# Editing a nanobody against alkylmercury lyase

The target is alkylmercury lyase from Promicromonosporaceae.

Target sequence: MKVELLVVDACPNEAPARDVLRRVLDRVGVNVPIATVVIADDDQAQRYGFHGSPSFHVDGQDVFPVPGARPGVACRVYPTSAGLRGVPDDEALAAAVAARAAR

Starting nanobody: QLQLVESGGGLVQAGGSLRLSCTASGSVSVAGWFRQGPGKEREFVAYIYWDDDTTYYADSVKGRFTISRDNAKNTLYLQMNSLKSEDTAVYYCAALDPRSPGENVWGKGTRVTVSS

Predicted starting complex, target first:
Amino acid sequence: MKVELLVVDACPNEAPARDVLRRVLDRVGVNVPIATVVIADDDQAQRYGFHGSPSFHVDGQDVFPVPGARPGVACRVYPTSAGLRGVPDDEALAAAVAARAAR
Amino acid sequence: QLQLVESGGGLVQAGGSLRLSCTASGSVSVAGWFRQGPGKEREFVAYIYWDDDTTYYADSVKGRFTISRDNAKNTLYLQMNSLKSEDTAVYYCAALDPRSPGENVWGKGTRVTVSS
């Protein structure tokens, strides 16, 4: 299992996103390192299927798929119990990662 | 400072339609709708990116609800079709100010009641 955190340079949500992802991986029993990928331009966004910073990929696929959306260098928001935020809730990310781990 | 005002709530029969509006007093980067039904926690309904109209929906409303915006009126809309009793809730508009992206601004909410 390959786990990637995809961000733009100097993303203010990088550290919080890594914290959530580390907690989630520990909770679901996935003991792998987080690979950080910095997306610099739209060509890289296209190649990685990157829909904004931060994104979470397992085995090269976004765990929150966005059918029909175009990849791009942008900020991303997640719906949470507290509103629209820069990172997902622990529970939402855990469910998304666990769904990929069961495959 | 950004302020949001919802309108358009009301009583409607199951199978009916209703359109909610949320007018913003200033710049918005992302806006959306949340709802809280009786005895339930607040839940996500839909959101839209103001720049490119990219939209996202909760599974429970996908295909029945449409989020949109009118940039000239600085207004967010939620078109609700095929309403069910489960859609009964207070609907809240939420938005992010591009100058202060850390916290949402919330409206006071508008009540939607779907009768059987």

All complexes here are computer models, and all binding outcomes are predicted from them rather than measured.

## Variant 1

In the starting binder, our first template, Tyr56 rests against target Val66, Leu96 packs against target Leu84, and Ala94 grazes that same leucine. What happens with Y56E, A94Y and L96K?

Result: The modelled interaction gets much weaker, and the binder has no reliable placement. Charges at hydrophobic contacts could be responsible, as could the added bulk at position 94.

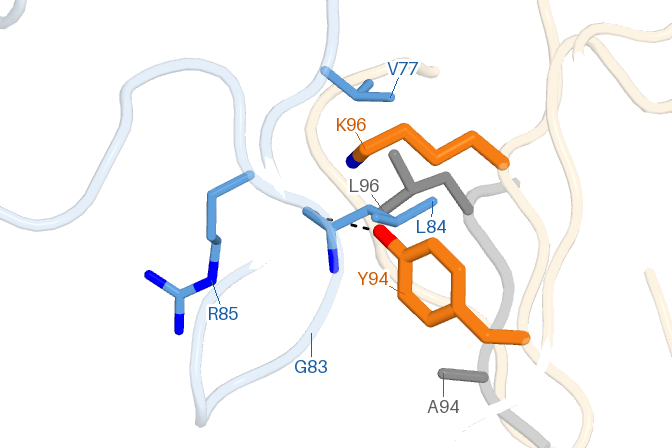
L96K and A94Y near target Val77, Gly83, Leu84 and Arg85, with old side chains gray, new ones orange and target residues blue. Each close-up shows one of several predicted models, with close polar atoms joined by dashes; only those that persist from model to model count as bonds in the text.

## Variant 2

Binder Ser29 has no consistent contact with the target. What does the larger side chain of S29Y do?

Result: The modelled interaction is about the same, so the template stays. Tyr29 hydrogen-bonds to the backbone of target Cys75, while binder Tyr56 loses target Val66. The gain and loss may cancel.

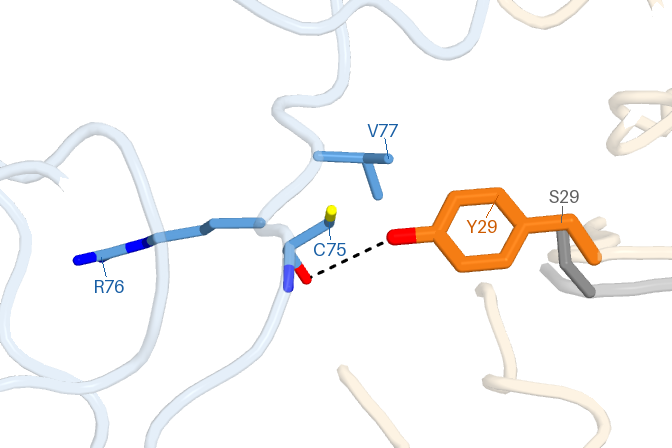
S29Y beside target Cys75, Arg76 and Val77.

## Variant 3

Binder Asn104 lies against target Gly83 and Leu84 and hydrogen-bonds to the latter's backbone. Binder Ala31 and Thr54 just brush target Leu84 and Ala69, respectively. How do A31V, T54L and N104M fare?

Result: The modelled interaction is far weaker, with no dependable pose. Methionine cannot reproduce the amide's hydrogen bonding, a plausible cause, though the other edits may contribute.

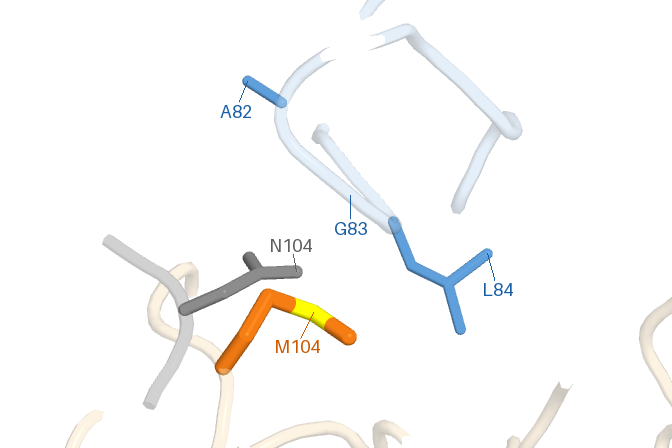
N104M beside target Ala82, Gly83 and Leu84.

## Variant 4

Binder Tyr47 touches target Val77, Pro79 and Leu84 and hydrogen-bonds to the Val77 backbone. What follows from Y47V alone?

Result: The modelled interaction weakens. The pose is too uncertain to read contacts from, but valine may be too short to cover this hydrophobic patch.

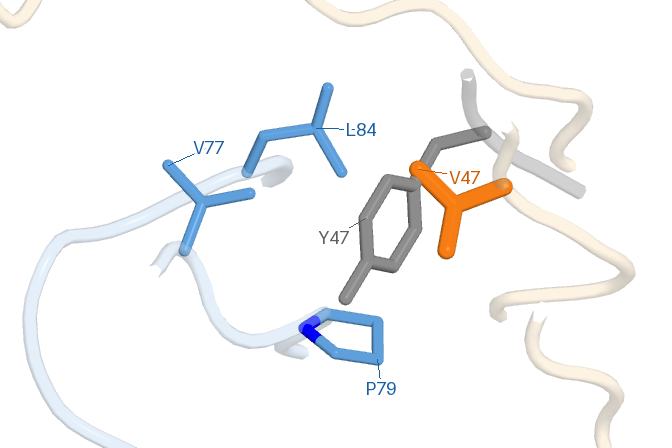
Y47V with target Val77, Pro79 and Leu84.

## Variant 5

Binder Tyr49 packs against target Val77 and bonds to its backbone, while binder Ala31 skims target Leu84 and binder Tyr56 meets target Val66. Where do A31E, Y49R and Y56F lead?

Result: They give a weaker modelled interaction. Glu31 and Phe56 keep their predecessors' contacts, but Arg49 trades Val77 for a hydrogen bond to the backbone of target His51. That trade is a likely cost, although it is not isolated here.

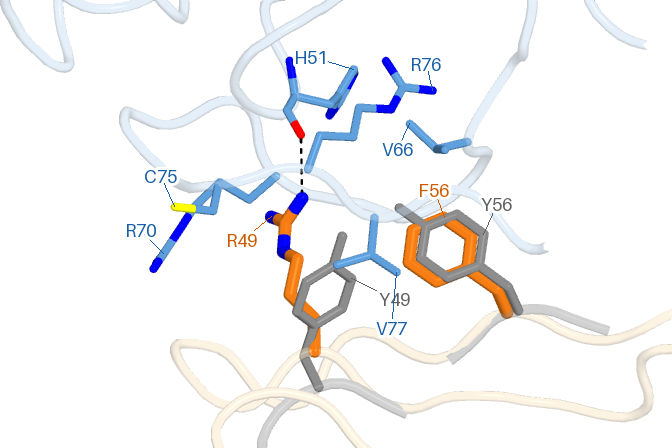
Y49R and Y56F among target residues including His51, Val66 and Val77.

## Variant 6

Binder Tyr49 and Asn104 bond to the target backbone at Val77 and Leu84, respectively, and binder Gly32 hardly reaches Leu84. What would you expect from G32Y, Y49I and N104I?

Result: The modelled interaction gets much weaker, and no convincing pose emerges. Two hydrogen-bonding side chains are gone, and a ring in place of glycine may also cause crowding.

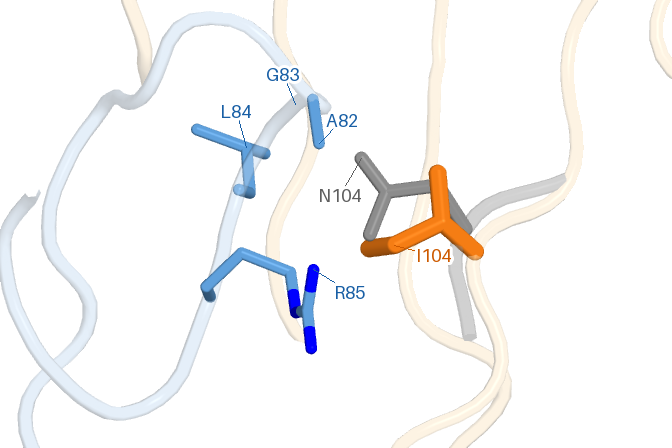
N104I, overlaid on the template's pose, near target Gly83, Leu84 and Arg85.

## Variant 7

Return to binder Tyr47, which spans target Val77, Pro79 and Leu84. How does isoleucine serve there, in Y47I?

Result: The modelled interaction is weaker than the template's, and the placement is uncertain. Like valine, isoleucine branches at its beta carbon, a shape that may fit this site poorly.

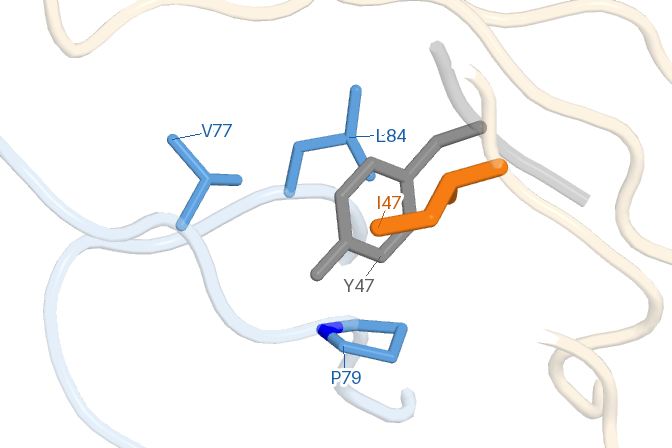
Y47I with target Val77, Pro79 and Leu84.

## Variant 8

Binder Val30 sits against target Val77 and Leu84. Binder Tyr49 bonds to the first of these, and binder Ala94 grazes the second. What comes of V30L, Y49E and A94S?

Result: The modelled interaction weakens sharply, leaving no trustworthy pose. A carboxylate seems a poor substitute for a ring beside valine, but the three effects cannot be separated.

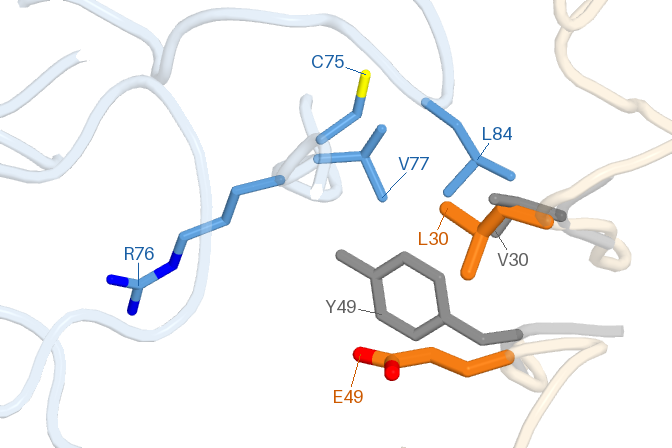
V30L and Y49E near target Cys75, Arg76, Val77 and Leu84.

## Variant 9

Binder Asn104 contacts target Gly83 and Leu84, with a hydrogen bond to the Leu84 backbone. What if N104L puts a nonpolar side chain of similar size there?

Result: This one edit makes the modelled interaction far weaker, and the binder cannot be placed reliably. Since size changes little, the lost polar group is the likely reason.

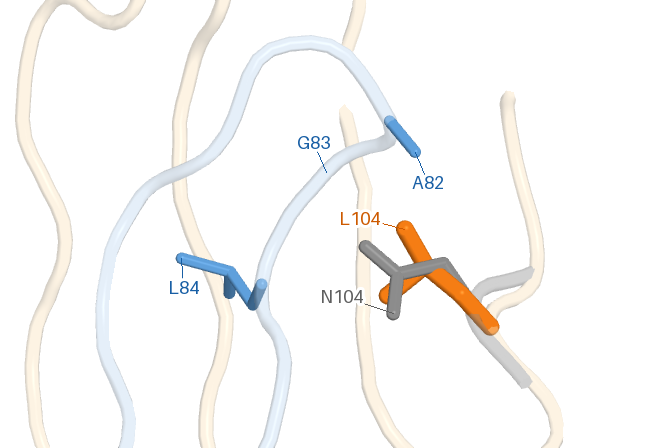
N104L, overlaid on the template's pose, beside target Ala82, Gly83 and Leu84.

## Variant 10

Binder Gly32 skims target Leu84, binder Tyr47 bonds to target Val77, and binder Tyr56 leans on target Val66. Together, G32Y, Y47F and Y56F add a tyrosine and strip the hydroxyls from two others. With what effect?

Result: A much weaker modelled interaction follows, without a settled pose. Crowding at position 32 is one possibility, but the missing hydroxyls could also matter.

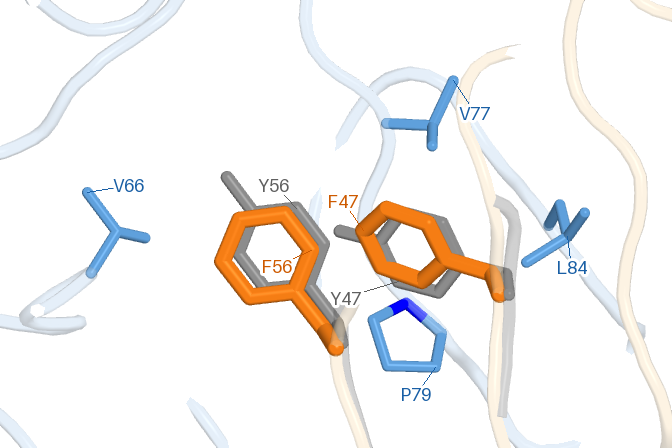
Y47F and Y56F, overlaid on the template's pose, with target Val66, Val77, Pro79 and Leu84.

## Variant 11

Binder Tyr47 both covers target Val77, Pro79 and Leu84 and bonds to the backbone there. How does Y47L compare?

Result: The modelled interaction holds roughly steady, and the template is retained. Leu47 loses Val77, hydrogen bond included, but keeps Pro79 and Leu84, while binder Leu96 picks up Val77. The bond therefore looks dispensable when the packing suits, and leucine's branch, farther from the backbone, may fit better than that of valine or isoleucine.

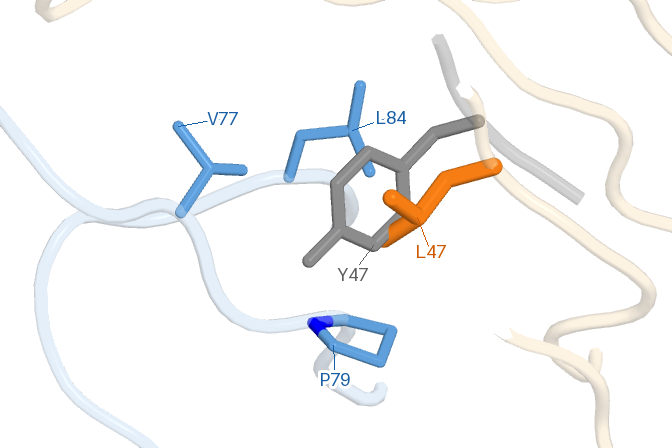
Y47L with target Val77, Pro79 and Leu84.

## Variant 12

Binder Gly102 makes only glancing contact with target Arg85. What does G102S do?

Result: Little changes in the modelled interaction, and the edit is not kept. Ser102 still only brushes Arg85. Binder Leu96 loses its packing against target Leu84, apparently at little net cost.

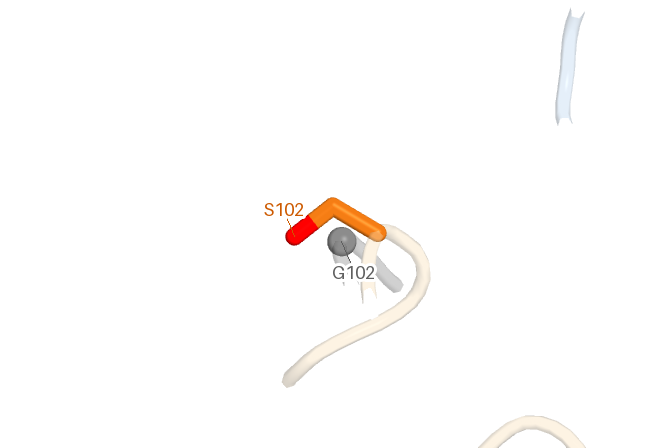
G102S, with no target residue near enough to draw.

## Variant 13

Binder Val30 and Tyr47 both press on target Val77 and Leu84, and binder Ala31 lightly touches Leu84. How does the complex respond to V30L, A31G and Y47W?

Result: The modelled interaction becomes much weaker, with no clear pose. Two enlarged side chains may compete for one patch, or glycine may loosen the binder's backbone.

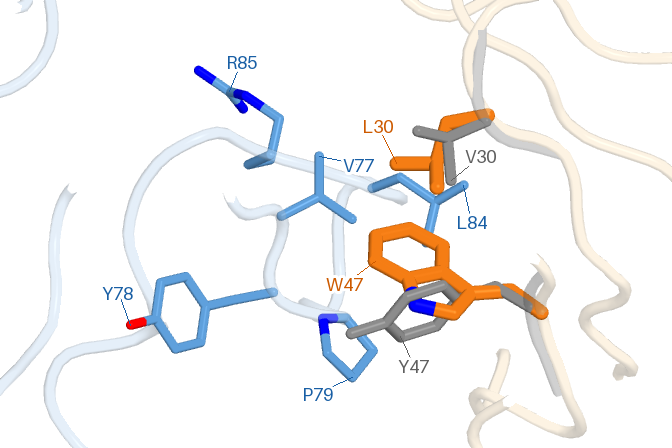
Y47W and V30L, overlaid on the template's pose, near target Val77, Pro79 and Leu84.

## Variant 14

Binder Ser29 and Pro101 have no lasting target contacts, while binder Asn104 lies on target Gly83 and Leu84 and bonds to the Leu84 backbone. What do S29Y, P101L and N104D bring?

Result: The modelled interaction gets stronger, and this variant becomes the template. Tyr29 bonds to the backbone of target Cys75 and packs against Cys75 and Val77. Leu101 also meets Cys75, and binder Leu96 gains Val77. Asp104 gives up the asparagine's packing but keeps the backbone bond and adds a salt bridge to target Arg85.

S29Y alone makes little difference, so the gain probably needs one or both of its companions, perhaps through the new charge pair or the added cover over Cys75.

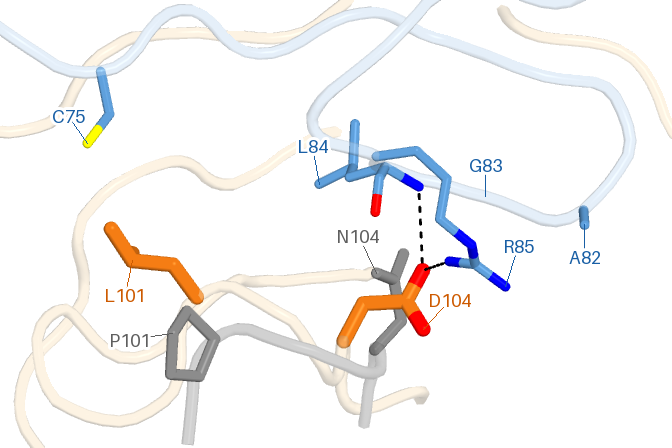
N104D and P101L with target Cys75, Gly83, Leu84 and Arg85.

## Variant 15

Ser100 of the new template makes no regular contact with the target. What happens when S100D places a negative charge there?

Result: The modelled interaction strengthens, and the edit is carried forward. Asp100 finds no steady partner either, and binder Tyr56 slips off target Val66, so the contacts do not explain the gain.

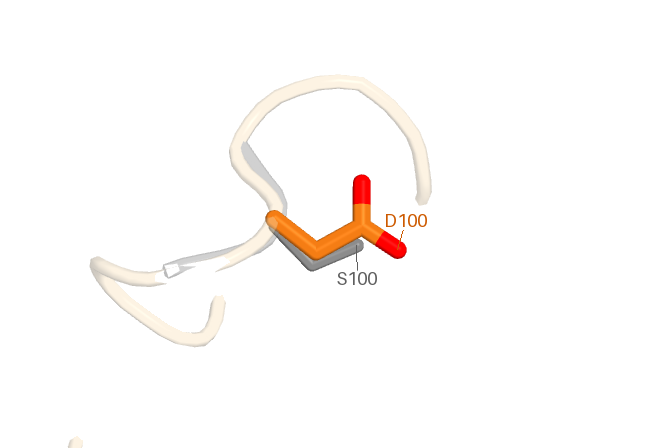
S100D, with no target residue close enough to show.

## Variant 16

Binder Val28, Asp52 and Glu103 all lack stable target contacts. What is your guess for V28I, D52S and E103K?

Result: The modelled interaction is stronger, and all three edits join the template. None of the new residues steadily touches the target, but binder Val30 and Tyr56 regain contact with target Leu84 and Val66, respectively. The effect may be indirect and cannot be assigned to one edit.

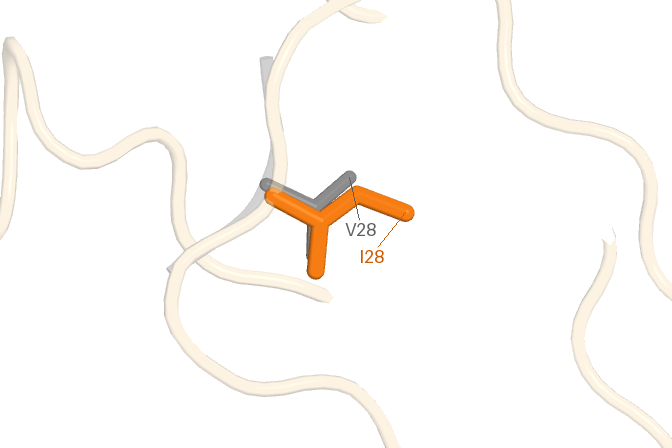
V28I, with no target residue within drawing range.

## Variant 17

In this template, binder Tyr49 still rests on target Val77 and bonds to its backbone. What does Y49R do on its own?

Result: The modelled interaction gets far weaker. Arg49 bonds to the backbone of target Cys75 instead, and binder Val30 loses target Leu84. A hydrogen bond elsewhere apparently cannot replace the tyrosine's hold on Val77.

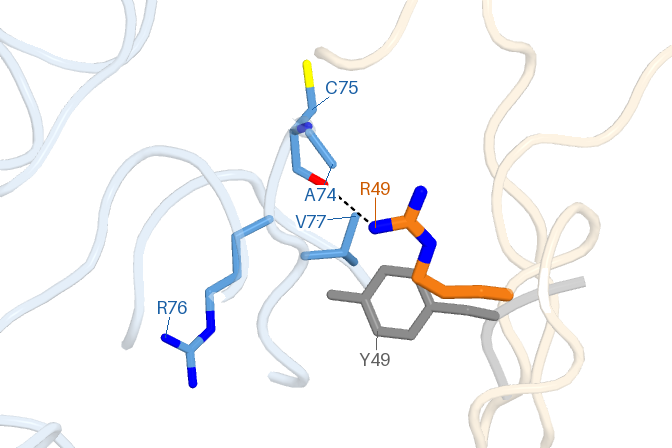
Y49R beside target Ala74, Cys75, Arg76 and Val77.

## Variant 18

Consider binder Tyr49 again, with its packing and backbone bond at target Val77. How does the flexible, nonpolar side chain of Y49M perform?

Result: The modelled interaction is much weaker. Met49 keeps the packing but lacks the bond, while binder Leu96 loses target Val77 and binder Leu101 loses target Cys75. Tyrosine's rigid ring and hydroxyl may together position the surrounding interface.

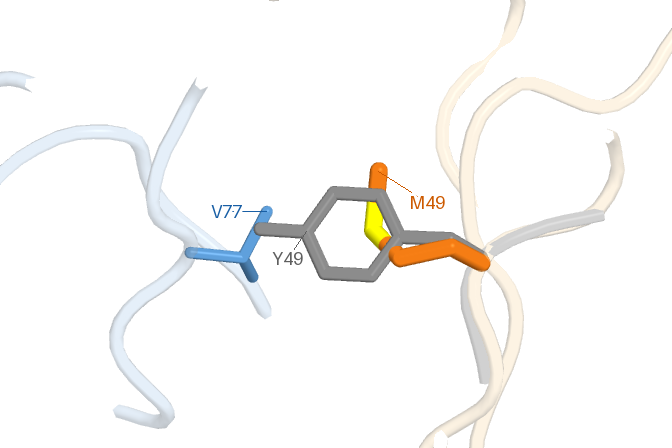
Y49M beside target Val77, with the template overlaid on the new pose.

## Variant 19

Binder Tyr49 holds target Val77, binder Ala94 grazes target Leu84, and binder Leu96 packs against both. What happens with rings at all three positions, through Y49H, A94Y and L96F?

Result: The modelled interaction weakens greatly, so the template stands. Tyr94 packs against target Gly83 and Leu84 and bonds to the Leu84 backbone, and Phe96 extends its contacts to target Arg85. Binder Phe44, Tyr56 and Pro98 also gain contacts.

However, His49 merely brushes target Cys75, binder Tyr29 loses target Val77, and binder Tyr47 loses its backbone bond and its contact with target Pro79. The losses around Val77 seem to outweigh the additions.

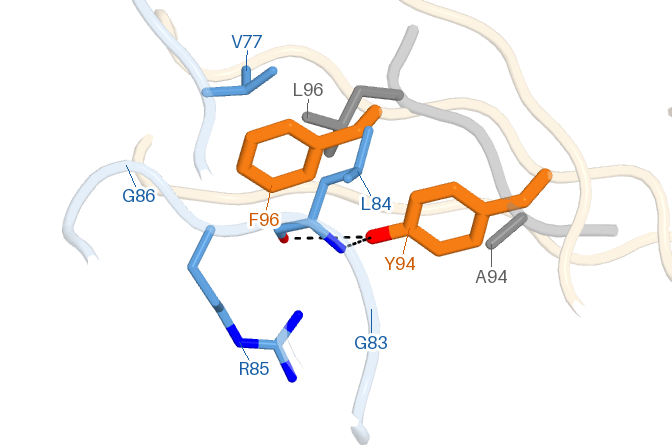
L96F and A94Y near target Val77, Gly83, Leu84 and Arg85.

## What the predictions favor

The best design is variant 16, whose modelled interaction is far stronger than the starting nanobody's and whose interface is predicted with confidence. It carries V28I, S29Y, D52S, S100D, P101L, E103K and N104D.

Final sequence: QLQLVESGGGLVQAGGSLRLSCTASGSIYVAGWFRQGPGKEREFVAYIYWDSDTTYYADSVKGRFTISRDNAKNTLYLQMNSLKSEDTAVYYCAALDPRDLGKDVWGKGTRVTVSS

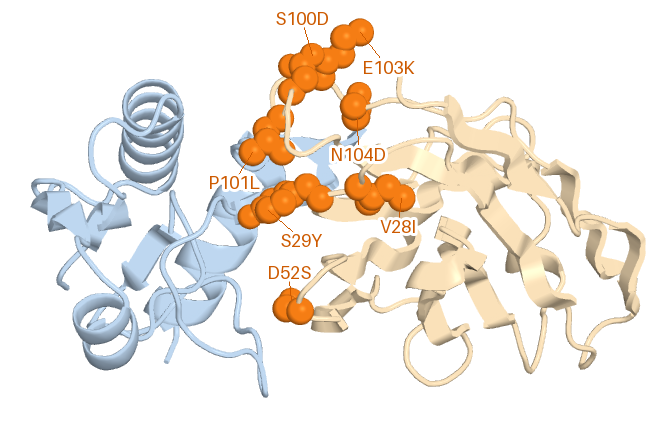
The final complex, with the target pale blue, the binder pale orange and side chains that differ from the start as orange spheres.

The predictions favor a binder that covers target Val77, Pro79 and Leu84 with hydrophobic side chains while hydrogen-bonding to the nearby backbone. Binder position 49 does best with tyrosine, which does both jobs at Val77. Position 104 favors a short polar side chain that bonds to the Leu84 backbone, either asparagine or aspartate, the latter also pairing with target Arg85. Position 47 accepts tyrosine or leucine.

Binder Val30, Phe34, Phe44, Tyr56, Leu96 and Trp106 supply the surrounding packing, and Tyr29 and Leu101 extend it to target Cys75. Edits away from direct contact can help too, for reasons the models leave unclear.

The predictions argue against arginine or methionine at binder position 49, leucine at 104, and beta-branched residues at 47. Less certainly, since these come only in combinations, they disfavor bulk at 32 and charges at the hydrophobic contacts of 56 and 96. Above all, they favor adding contacts while preserving the hold on target Val77 and Leu84.